Q: What is the target, and where does the binder sit on it?

A: It is a DUF1353 domain-containing protein, and the binder, a nanobody, lies across a patch of strands bordered by loops and helical residues. Every structure and outcome here is a computed prediction, with no binding measurements behind it.

Q: Here is the target sequence: MSRQTGSSSNWYIRRGDGYLTTSEIAWEIGAKGSGLFLYVPPGFAFDVSIPRWAGWIFDRHDPRYLKAAALHDYALHRLGWGRVSAAAPFSEALRAAGVSRIRRLAMVLAVTIHKWR

And here is the starting nanobody: EVQLVESGGGLVQPGGSLRLSCAASGFTLDDDDYIGWVRRAPGKGEELVAYIELKNGSTWYADSVKGRFTISADISKNTAYLQMNSLRVEDTAVYYCARLDDEDGPGFYFDYWGQGTLVTVSS

Predicted complex (target, then binder):
Amino acid sequence: MSRQTGSSSNWYIRRGDGYLTTSEIAWEIGAKGSGLFLYVPPGFAFDVSIPRWAGWIFDRHDPRYLKAAALHDYALHRLGWGRVSAAAPFSEALRAAGVSRIRRLAMVLAVTIHKWR
Amino acid sequence: EVQLVESGGGLVQPGGSLRLSCAASGFTLDDDDYIGWVRRAPGKGEELVAYIELKNGSTWYADSVKGRFTISADISKNTAYLQMNSLRVEDTAVYYCARLDDEDGPGFYFDYWGQGTLVTVSS
Repeated sequence: MSRQTGSSSNWYIRRGDGYLTTSEIAWEIGAKGSGLFLYVPPGFAFDVSIPRWAGWIFDRHDPRYLKAAALHDYALHRLGWGRVSAAAPFSEALRAAGVSRIRRLAMVLAVTIHKWR
Repeated sequence: EVQLVESGGGLVQPGGSLRLSCAASGFTLDDDDYIGWVRRAPGKGEELVAYIELKNGSTWYADSVKGRFTISADISKNTAYLQMNSLRVEDTAVYYCARLDDEDGPGFYFDYWGQGTLVTVSS
């Protein structure tokens, strides 16, 4: 007997080379009890854009990165936050997903220095 | 001005049916559009219920409604529909119609939303 557990696909779907949210993400920024929330609505297209030099280290389809990418992309592209401001929920979501400190620092640096359009 | 206007909501008993309509105004639905339905239950977050790609008629449904809801579009009437059958109390929500412009890449999203139509499923 087998069972499938631990899938995170119930808040997103694959769409083309990227992803689409299917449920609202509500992320409390900073610390529990801050009262500051970032909401990402359903129907938001996102991807994990990693510079080519980082691609041999990071799997852009690693499930641990998807919520962080959705939060980052929404804050940056939809809300117009600066790169550093958008990197904050990105870093927090990576930590919550169990991404190691060294890997988080590298990924945060990459998204902060990457030229976004 | 571009608008989407929802209609067809109301009060219905569990097991009942409703048909929601979404009329586009100020623009014409075409093959490059996706039309989606999003719902928000009281005290809960928004959930994408279904969408249809007008290019080829491909549909997607959330697992919670699969087999009970049917999305369709009539381009000649500039209108999309959501047929809701076998309604449950859990389907009680404000239902919003939304359009997605079919451009690749991050930052694209449902860009026009209607005001919503309330569906109440109550015994």

How do they meet?

A: Numbering runs sequentially along each chain, with no antibody scheme. The nanobody's framework meets target Thr22, Glu24 and Pro42, its CDR2 loop covers target Ile13 and Leu20, and its CDR3 loop reaches target Arg15, Gly43 to Ala45, and Arg78. Each candidate is made from, and compared with, the incumbent, the best nanobody so far.

Q: Take Pro106→Gly/Phe110→Leu, in CDR3. The proline grazes target Ala45, Asp47 and Asp73, and the phenylalanine rests on target Gly43. Would one expect this candidate to bind less well than the incumbent?

A: Yes, weaker binding is predicted. No reliable pose emerges, so the new contacts are unknown. A looser loop or the missing ring could be responsible.

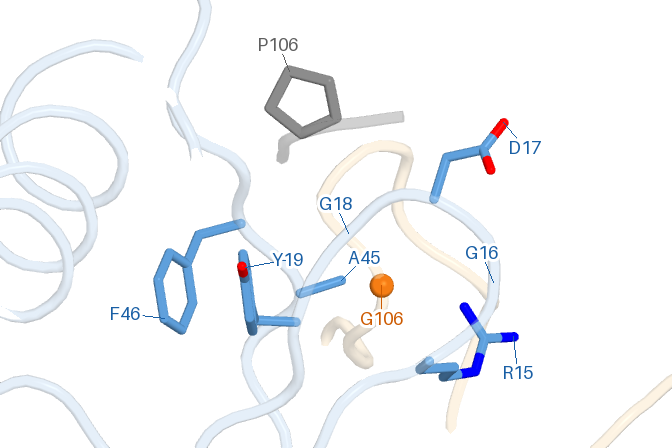
Pro106→Gly overlaid on the incumbent's pose near target Arg15 and Ala45, with the old side chain gray, the new orange and target residues blue. Only one of the repeated predictions is pictured each time, with dashes for its possible hydrogen bonds; the description keeps to bonds found in a majority of the models.

Q: In CDR3, Leu100 has no steady target contact, while Asp102 forms a salt bridge with target Arg15. What would you expect from Leu100→Glu/Asp102→Trp?

A: Weaker binding is expected. The nanobody's placement becomes uncertain. Tryptophan cannot supply the charge pairing, though the added glutamate may also contribute.

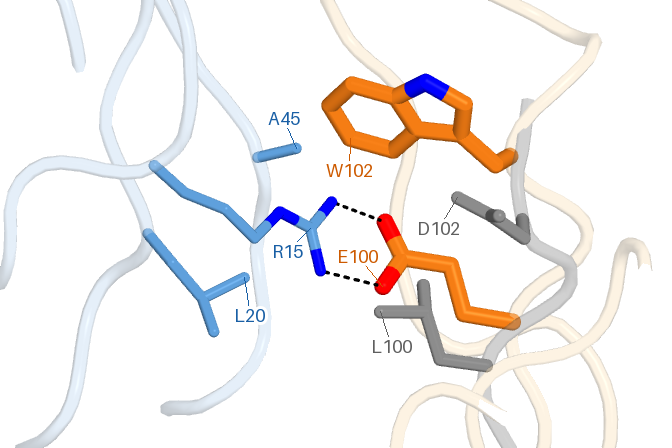
Leu100→Glu/Asp102→Trp, with target Arg15, Leu20 and Ala45.

Q: Pro106→Tyr/Phe110→Ser replaces the lightly touching proline and the ring on target Gly43. Is that an improvement or a regression?

A: A predicted regression, without a dependable pose. Both candidates lacking Phe110 fare worse, suggesting that a flat ring suits the exposed backbone at a glycine, but neither isolates it.

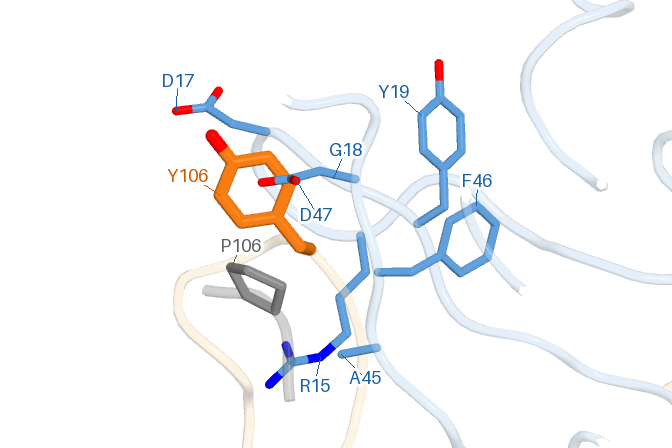
Pro106→Tyr overlaid on the incumbent's pose, near target Tyr19, Ala45 and Asp47.

Q: CDR3's Phe108 lies against target Ala45, and their backbones share a hydrogen bond. Is Phe108→Ala positive, negative or null for predicted affinity?

A: Null, most likely, as modelled, so the incumbent stays. The backbone bond survives, and binder Tyr109 trades target Arg78 for Pro41 and Gly43, perhaps offsetting the lost packing.

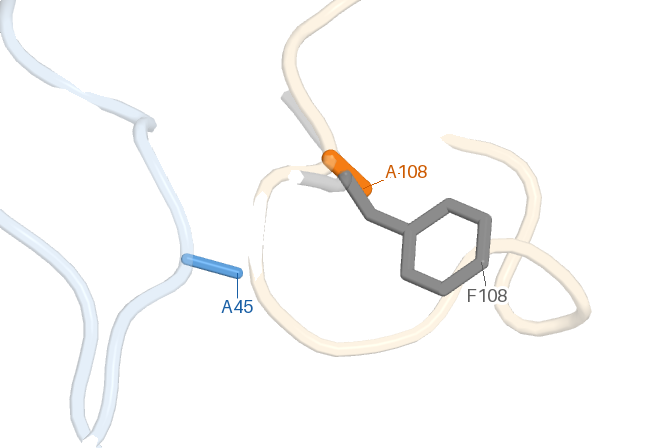
Phe108→Ala beside target Ala45.

Q: Pro106→Leu/Phe108→Ile changes two residues touching target Ala45. Would one expect this candidate to bind less well?

A: Yes, weaker binding is predicted. With no trustworthy pose, contacts cannot explain it, and neither mutation can be singled out.

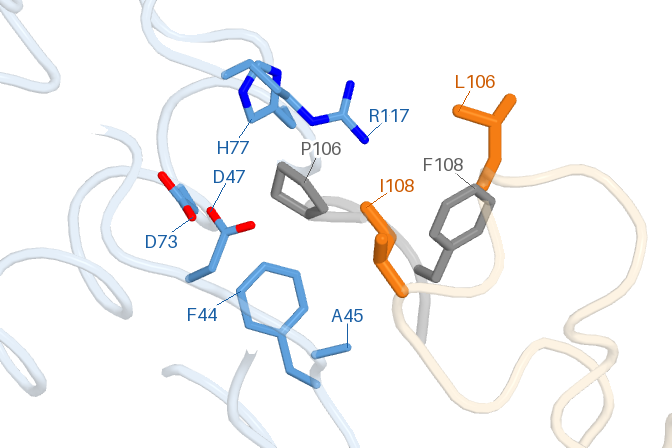
Pro106→Leu/Phe108→Ile, with target Phe44, Ala45 and Asp47.

Q: CDR2's Tyr51 covers target Ile13 and Leu20, and CDR3's Gly105 brushes target Ala45. What would you expect from Tyr51→Trp/Gly105→Met?

A: The expected result is weaker binding. The complex has no clear arrangement. Both mutations add bulk, so crowding is one possible cause.

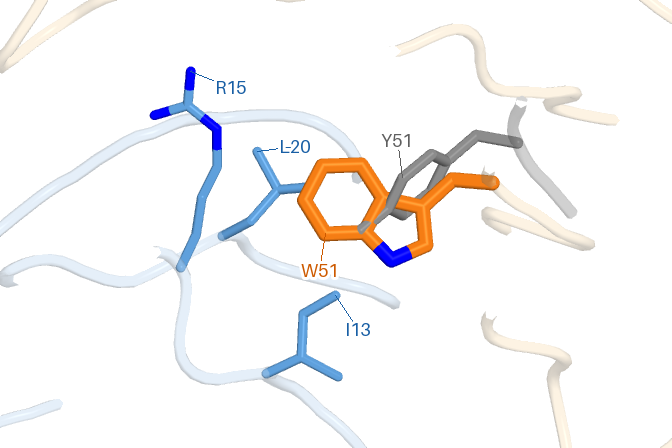
Tyr51→Trp, with target Ile13, Arg15 and Leu20.

Q: Binder Pro106 skims target Ala45, Asp47 and Asp73, and its neighbour Gly107 skims target Phe44 and Ala45. Is Pro106→Tyr/Gly107→Tyr an improvement or a regression?

A: A predicted improvement, and it becomes the incumbent. Tyr107 settles against target His77 and Arg117, while Tyr106 finds no steady partner. The new ring packing may explain the gain, although the mutations arrive together.

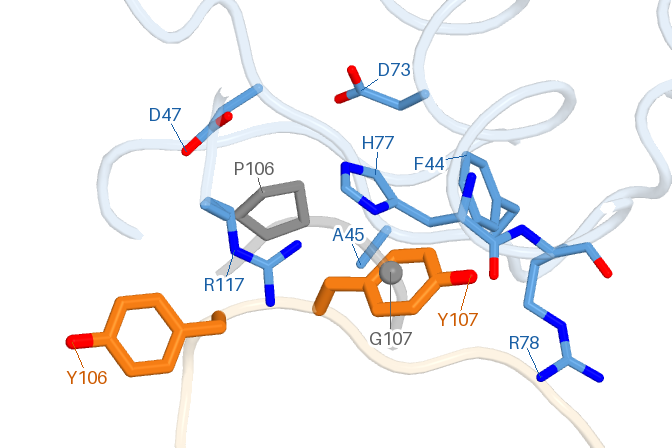
Pro106→Tyr/Gly107→Tyr, with target Asp73, His77 and Arg117.

Q: With that ring against target His77 and Arg117, how would you rate Tyr107→Leu for predicted affinity?

A: Negative, most likely. Leucine keeps target His77 but loses Arg117, suggesting that tyrosine's reach and flat face suit this polar patch.

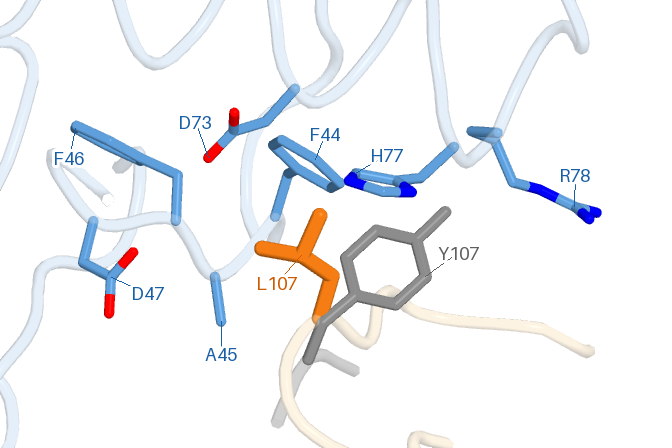
Tyr107→Leu, with target Asp47, Asp73 and His77.

Q: Binder Leu100 now just reaches target Gly43. Would one expect the Leu100→Gly candidate to bind less well?

A: No, better binding is predicted, and the mutation is kept. Glycine makes no steady contact, but binder Phe108 now presses on target Leu20 and Gly43, while binder Tyr109 loses its hydrogen bond to target Arg78. Removing bulk may let CDR3 settle differently.

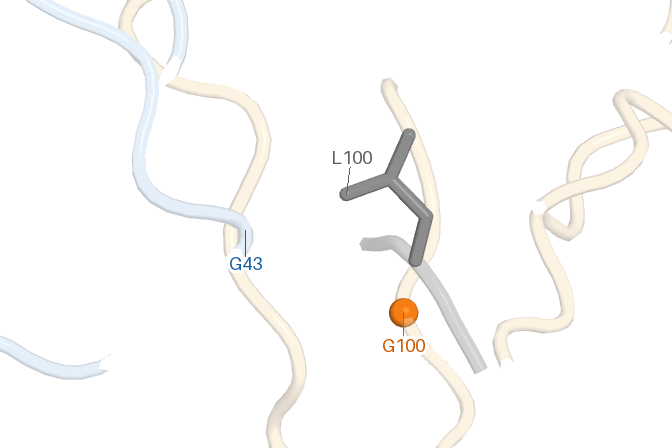
Leu100→Gly near target Gly43.

Q: CDR1's Tyr34 hydrogen-bonds to target Arg15, and CDR2's Ser58 has no stable contact. What would you expect from Tyr34→Val/Ser58→Asp?

A: Stronger binding is expected, and both carry forward. Val34 only grazes target Arg15 and Asp58 stays unengaged, but binder Asp102 regains its salt bridge to that arginine. The smaller valine may make room for the pairing, though its share is not isolated.

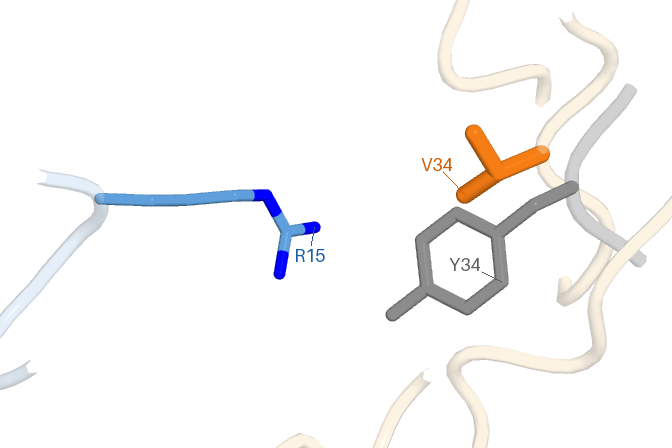
Tyr34→Val beside target Arg15.

Q: Binder Tyr51 rests on target Leu20. Is Tyr51→Gln an improvement or a regression?

A: A large predicted regression. Glutamine hardly reaches the leucine, and binder Glu53 loses a salt bridge with target Arg15. New CDR3 contacts with target His77 and Ala45 do not compensate. The ring plausibly covers a hydrophobic spot while supporting the nearby charge pair.

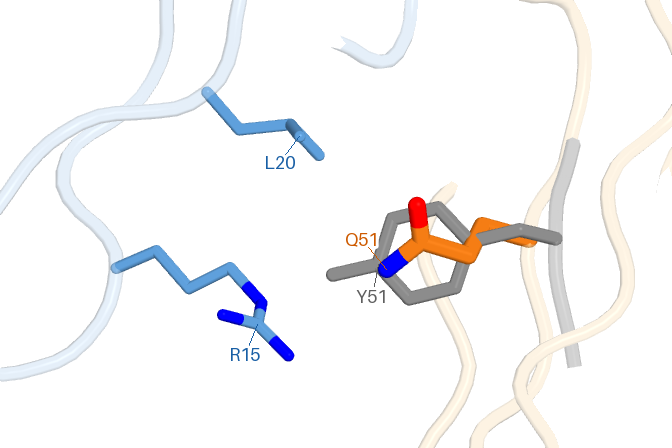
Tyr51→Gln, with target Arg15 and Leu20.

Q: CDR3's Glu103 has no lasting target contact. Is Glu103→Asp positive, negative or null?

A: Positive for predicted affinity, giving a new incumbent. Asp103 is also unengaged, but binder Tyr107 gains packing against target Asp73. The effect seems indirect, perhaps through loop shape.

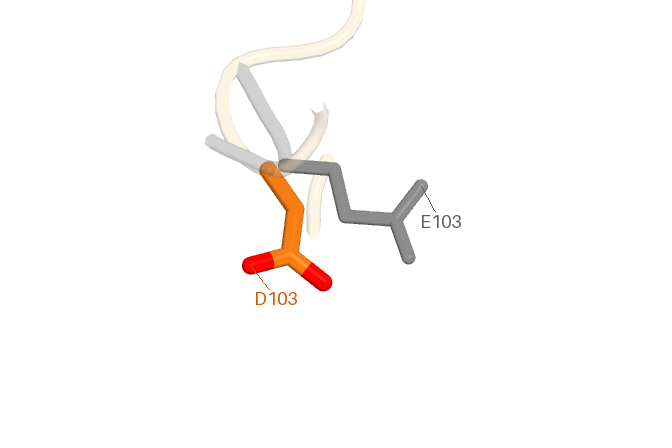
Glu103→Asp, with no target residue near enough to draw.

Q: In CDR1, Asp33 has no steady contact and Val34 brushes target Arg15. Would one expect the Asp33→Asn/Val34→Ile candidate to bind less well?

A: Yes, weaker binding is predicted. Both positions behave as before, and binder Tyr109 adds packing against target Phe44, so the contacts do not explain the decline.

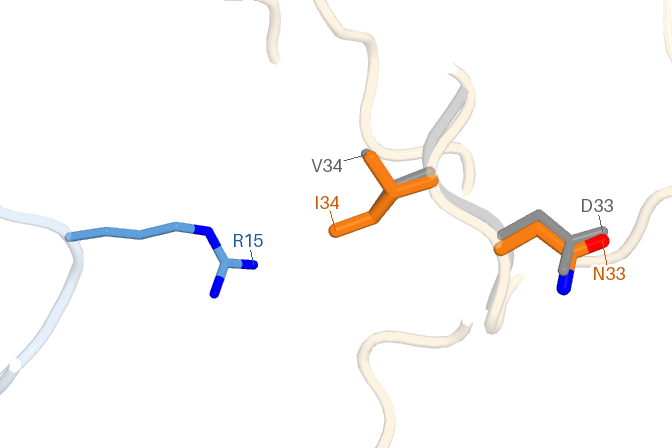
Asp33→Asn/Val34→Ile near target Arg15.

Q: CDR2's Glu53 pairs with target Arg15, while binder Phe108 covers target Leu20 and bonds to the backbone of target Ala45. What would you expect from Glu53→Arg/Phe108→Tyr?

A: Much weaker binding is expected. Arg53 puts a positive charge beside target Arg15, which loses both salt bridges, including binder Asp102's, though it gains a backbone bond from binder Gly105. Tyr108 keeps its backbone bond but leaves the leucine, and binder Tyr109 loses its hydrogen bond to target Arg78. Repulsion is a likely cause, possibly compounded by lost packing.

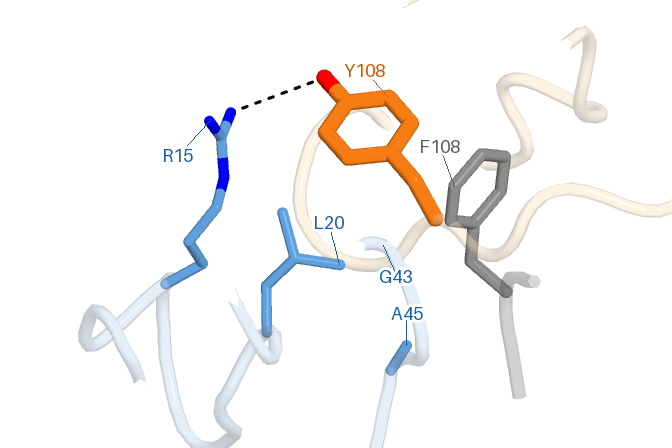
Phe108→Tyr, with target Arg15, Leu20 and Ala45.

Q: CDR3's Tyr109 lies along target Arg78 and hydrogen-bonds to it in the incumbent. Is Tyr109→Asn an improvement or a regression?

A: A large predicted regression. Asparagine still touches the arginine but makes no hydrogen bond, and binder Tyr107 slips off target Asp73. A short amide probably cannot replace a broad ring tipped with a hydroxyl.

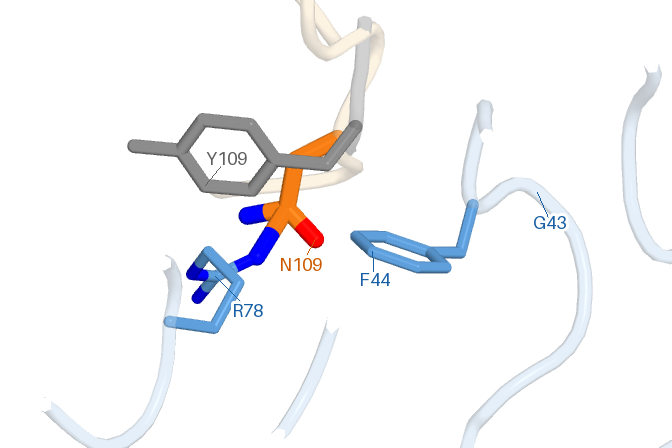
Tyr109→Asn, with target Gly43, Phe44 and Arg78.

Q: How would you rate Phe108→Ala on this incumbent, where the ring sits on target Leu20?

A: Strongly negative for predicted affinity. The backbone bond to target Ala45 persists, but the leucine contact goes, and binder Tyr109 loses its hydrogen bond to target Arg78 while gaining target Phe44. The same mutation is neutral in the starting design, so the ring apparently matters more once it reaches the leucine.

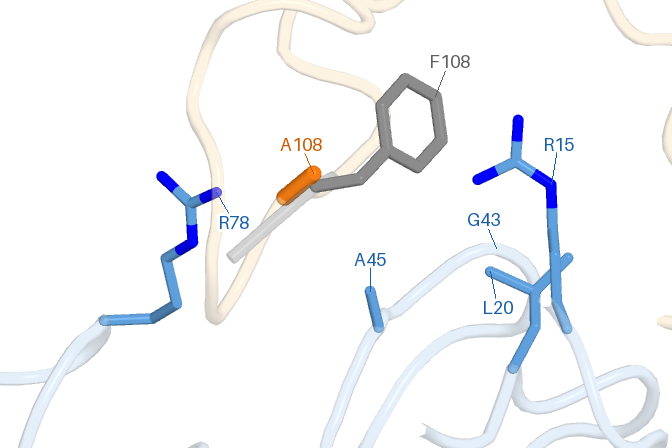
Phe108→Ala, with target Leu20, Ala45 and Arg78.

Q: Tyr109→Trp enlarges the ring that touches and bonds to target Arg78. Would one expect this candidate to bind less well?

A: Yes, weaker binding is predicted, though the drop is smaller than with asparagine. Tryptophan lies against target Phe44 and Arg78 without the hydrogen bond. Aromatic packing seems to supply only part of what tyrosine offers.

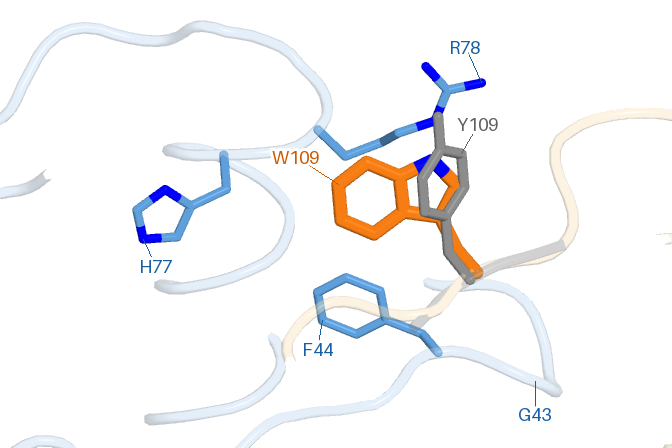
Tyr109→Trp, with target Phe44, His77 and Arg78.

Q: Binder Tyr51 now bonds to target Arg15 besides covering target Leu20, and binder Tyr109 holds target Arg78. What would you expect from Tyr51→Glu/Tyr109→Glu?

A: Much weaker binding is expected, with no credible pose. Although glutamate complements arginine's charge, that probably cannot make up for the two lost rings.

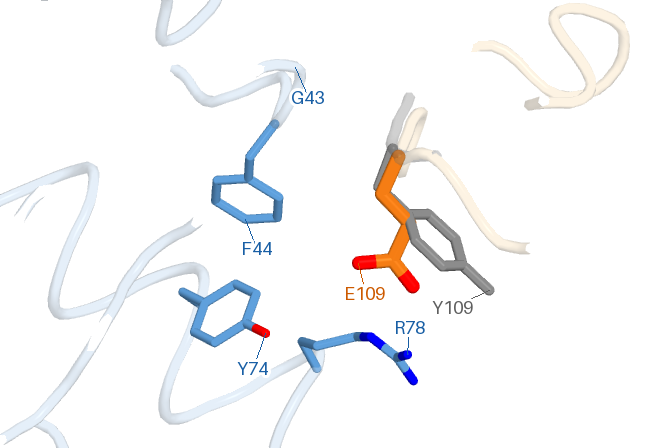
Tyr109→Glu, with target Phe44, Tyr74 and Arg78.

Q: Which design comes out best overall?

A: The one carrying Tyr34→Val/Ser58→Asp/Leu100→Gly/Glu103→Asp/Pro106→Tyr/Gly107→Tyr. It is predicted to bind far better than the start, with a confidently modelled interface.

Its sequence is: EVQLVESGGGLVQPGGSLRLSCAASGFTLDDDDVIGWVRRAPGKGEELVAYIELKNGDTWYADSVKGRFTISADISKNTAYLQMNSLRVEDTAVYYCARGDDDDGYYFYFDYWGQGTLVTVSS

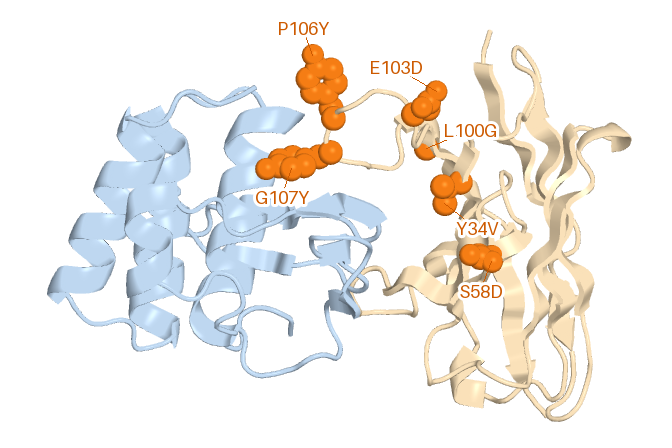
The final complex, with the target pale blue, the nanobody pale orange and side chains that differ from the start as orange spheres.

Q: So what does this target want from a binder?

A: The predictions favor an aromatic run in CDR3. Tyr106 ends up against target Arg117, and Tyr107 bonds to target Asp47 while resting on target Asp73 and His77. Phe108 covers target Leu20 and pairs its backbone with target Ala45, Tyr109 offers ring and hydroxyl to target Arg78, and Phe110 lies over target Gly43. Nearby in the loop, glycine is preferred to leucine at 100, and aspartate to glutamate at 103.

Around target Arg15, they favor the binder's acidic Glu53 and Asp102, together with Tyr51, which also covers target Leu20. Binder Trp60 and framework Val38, Arg40, Glu46 and Leu48 complete the interface, though no candidate tests them.

The predictions discourage replacing the binder's interface rings with smaller or charged side chains, or with tryptophan at 109. On less direct evidence, they also discourage placing a positive charge beside target Arg15.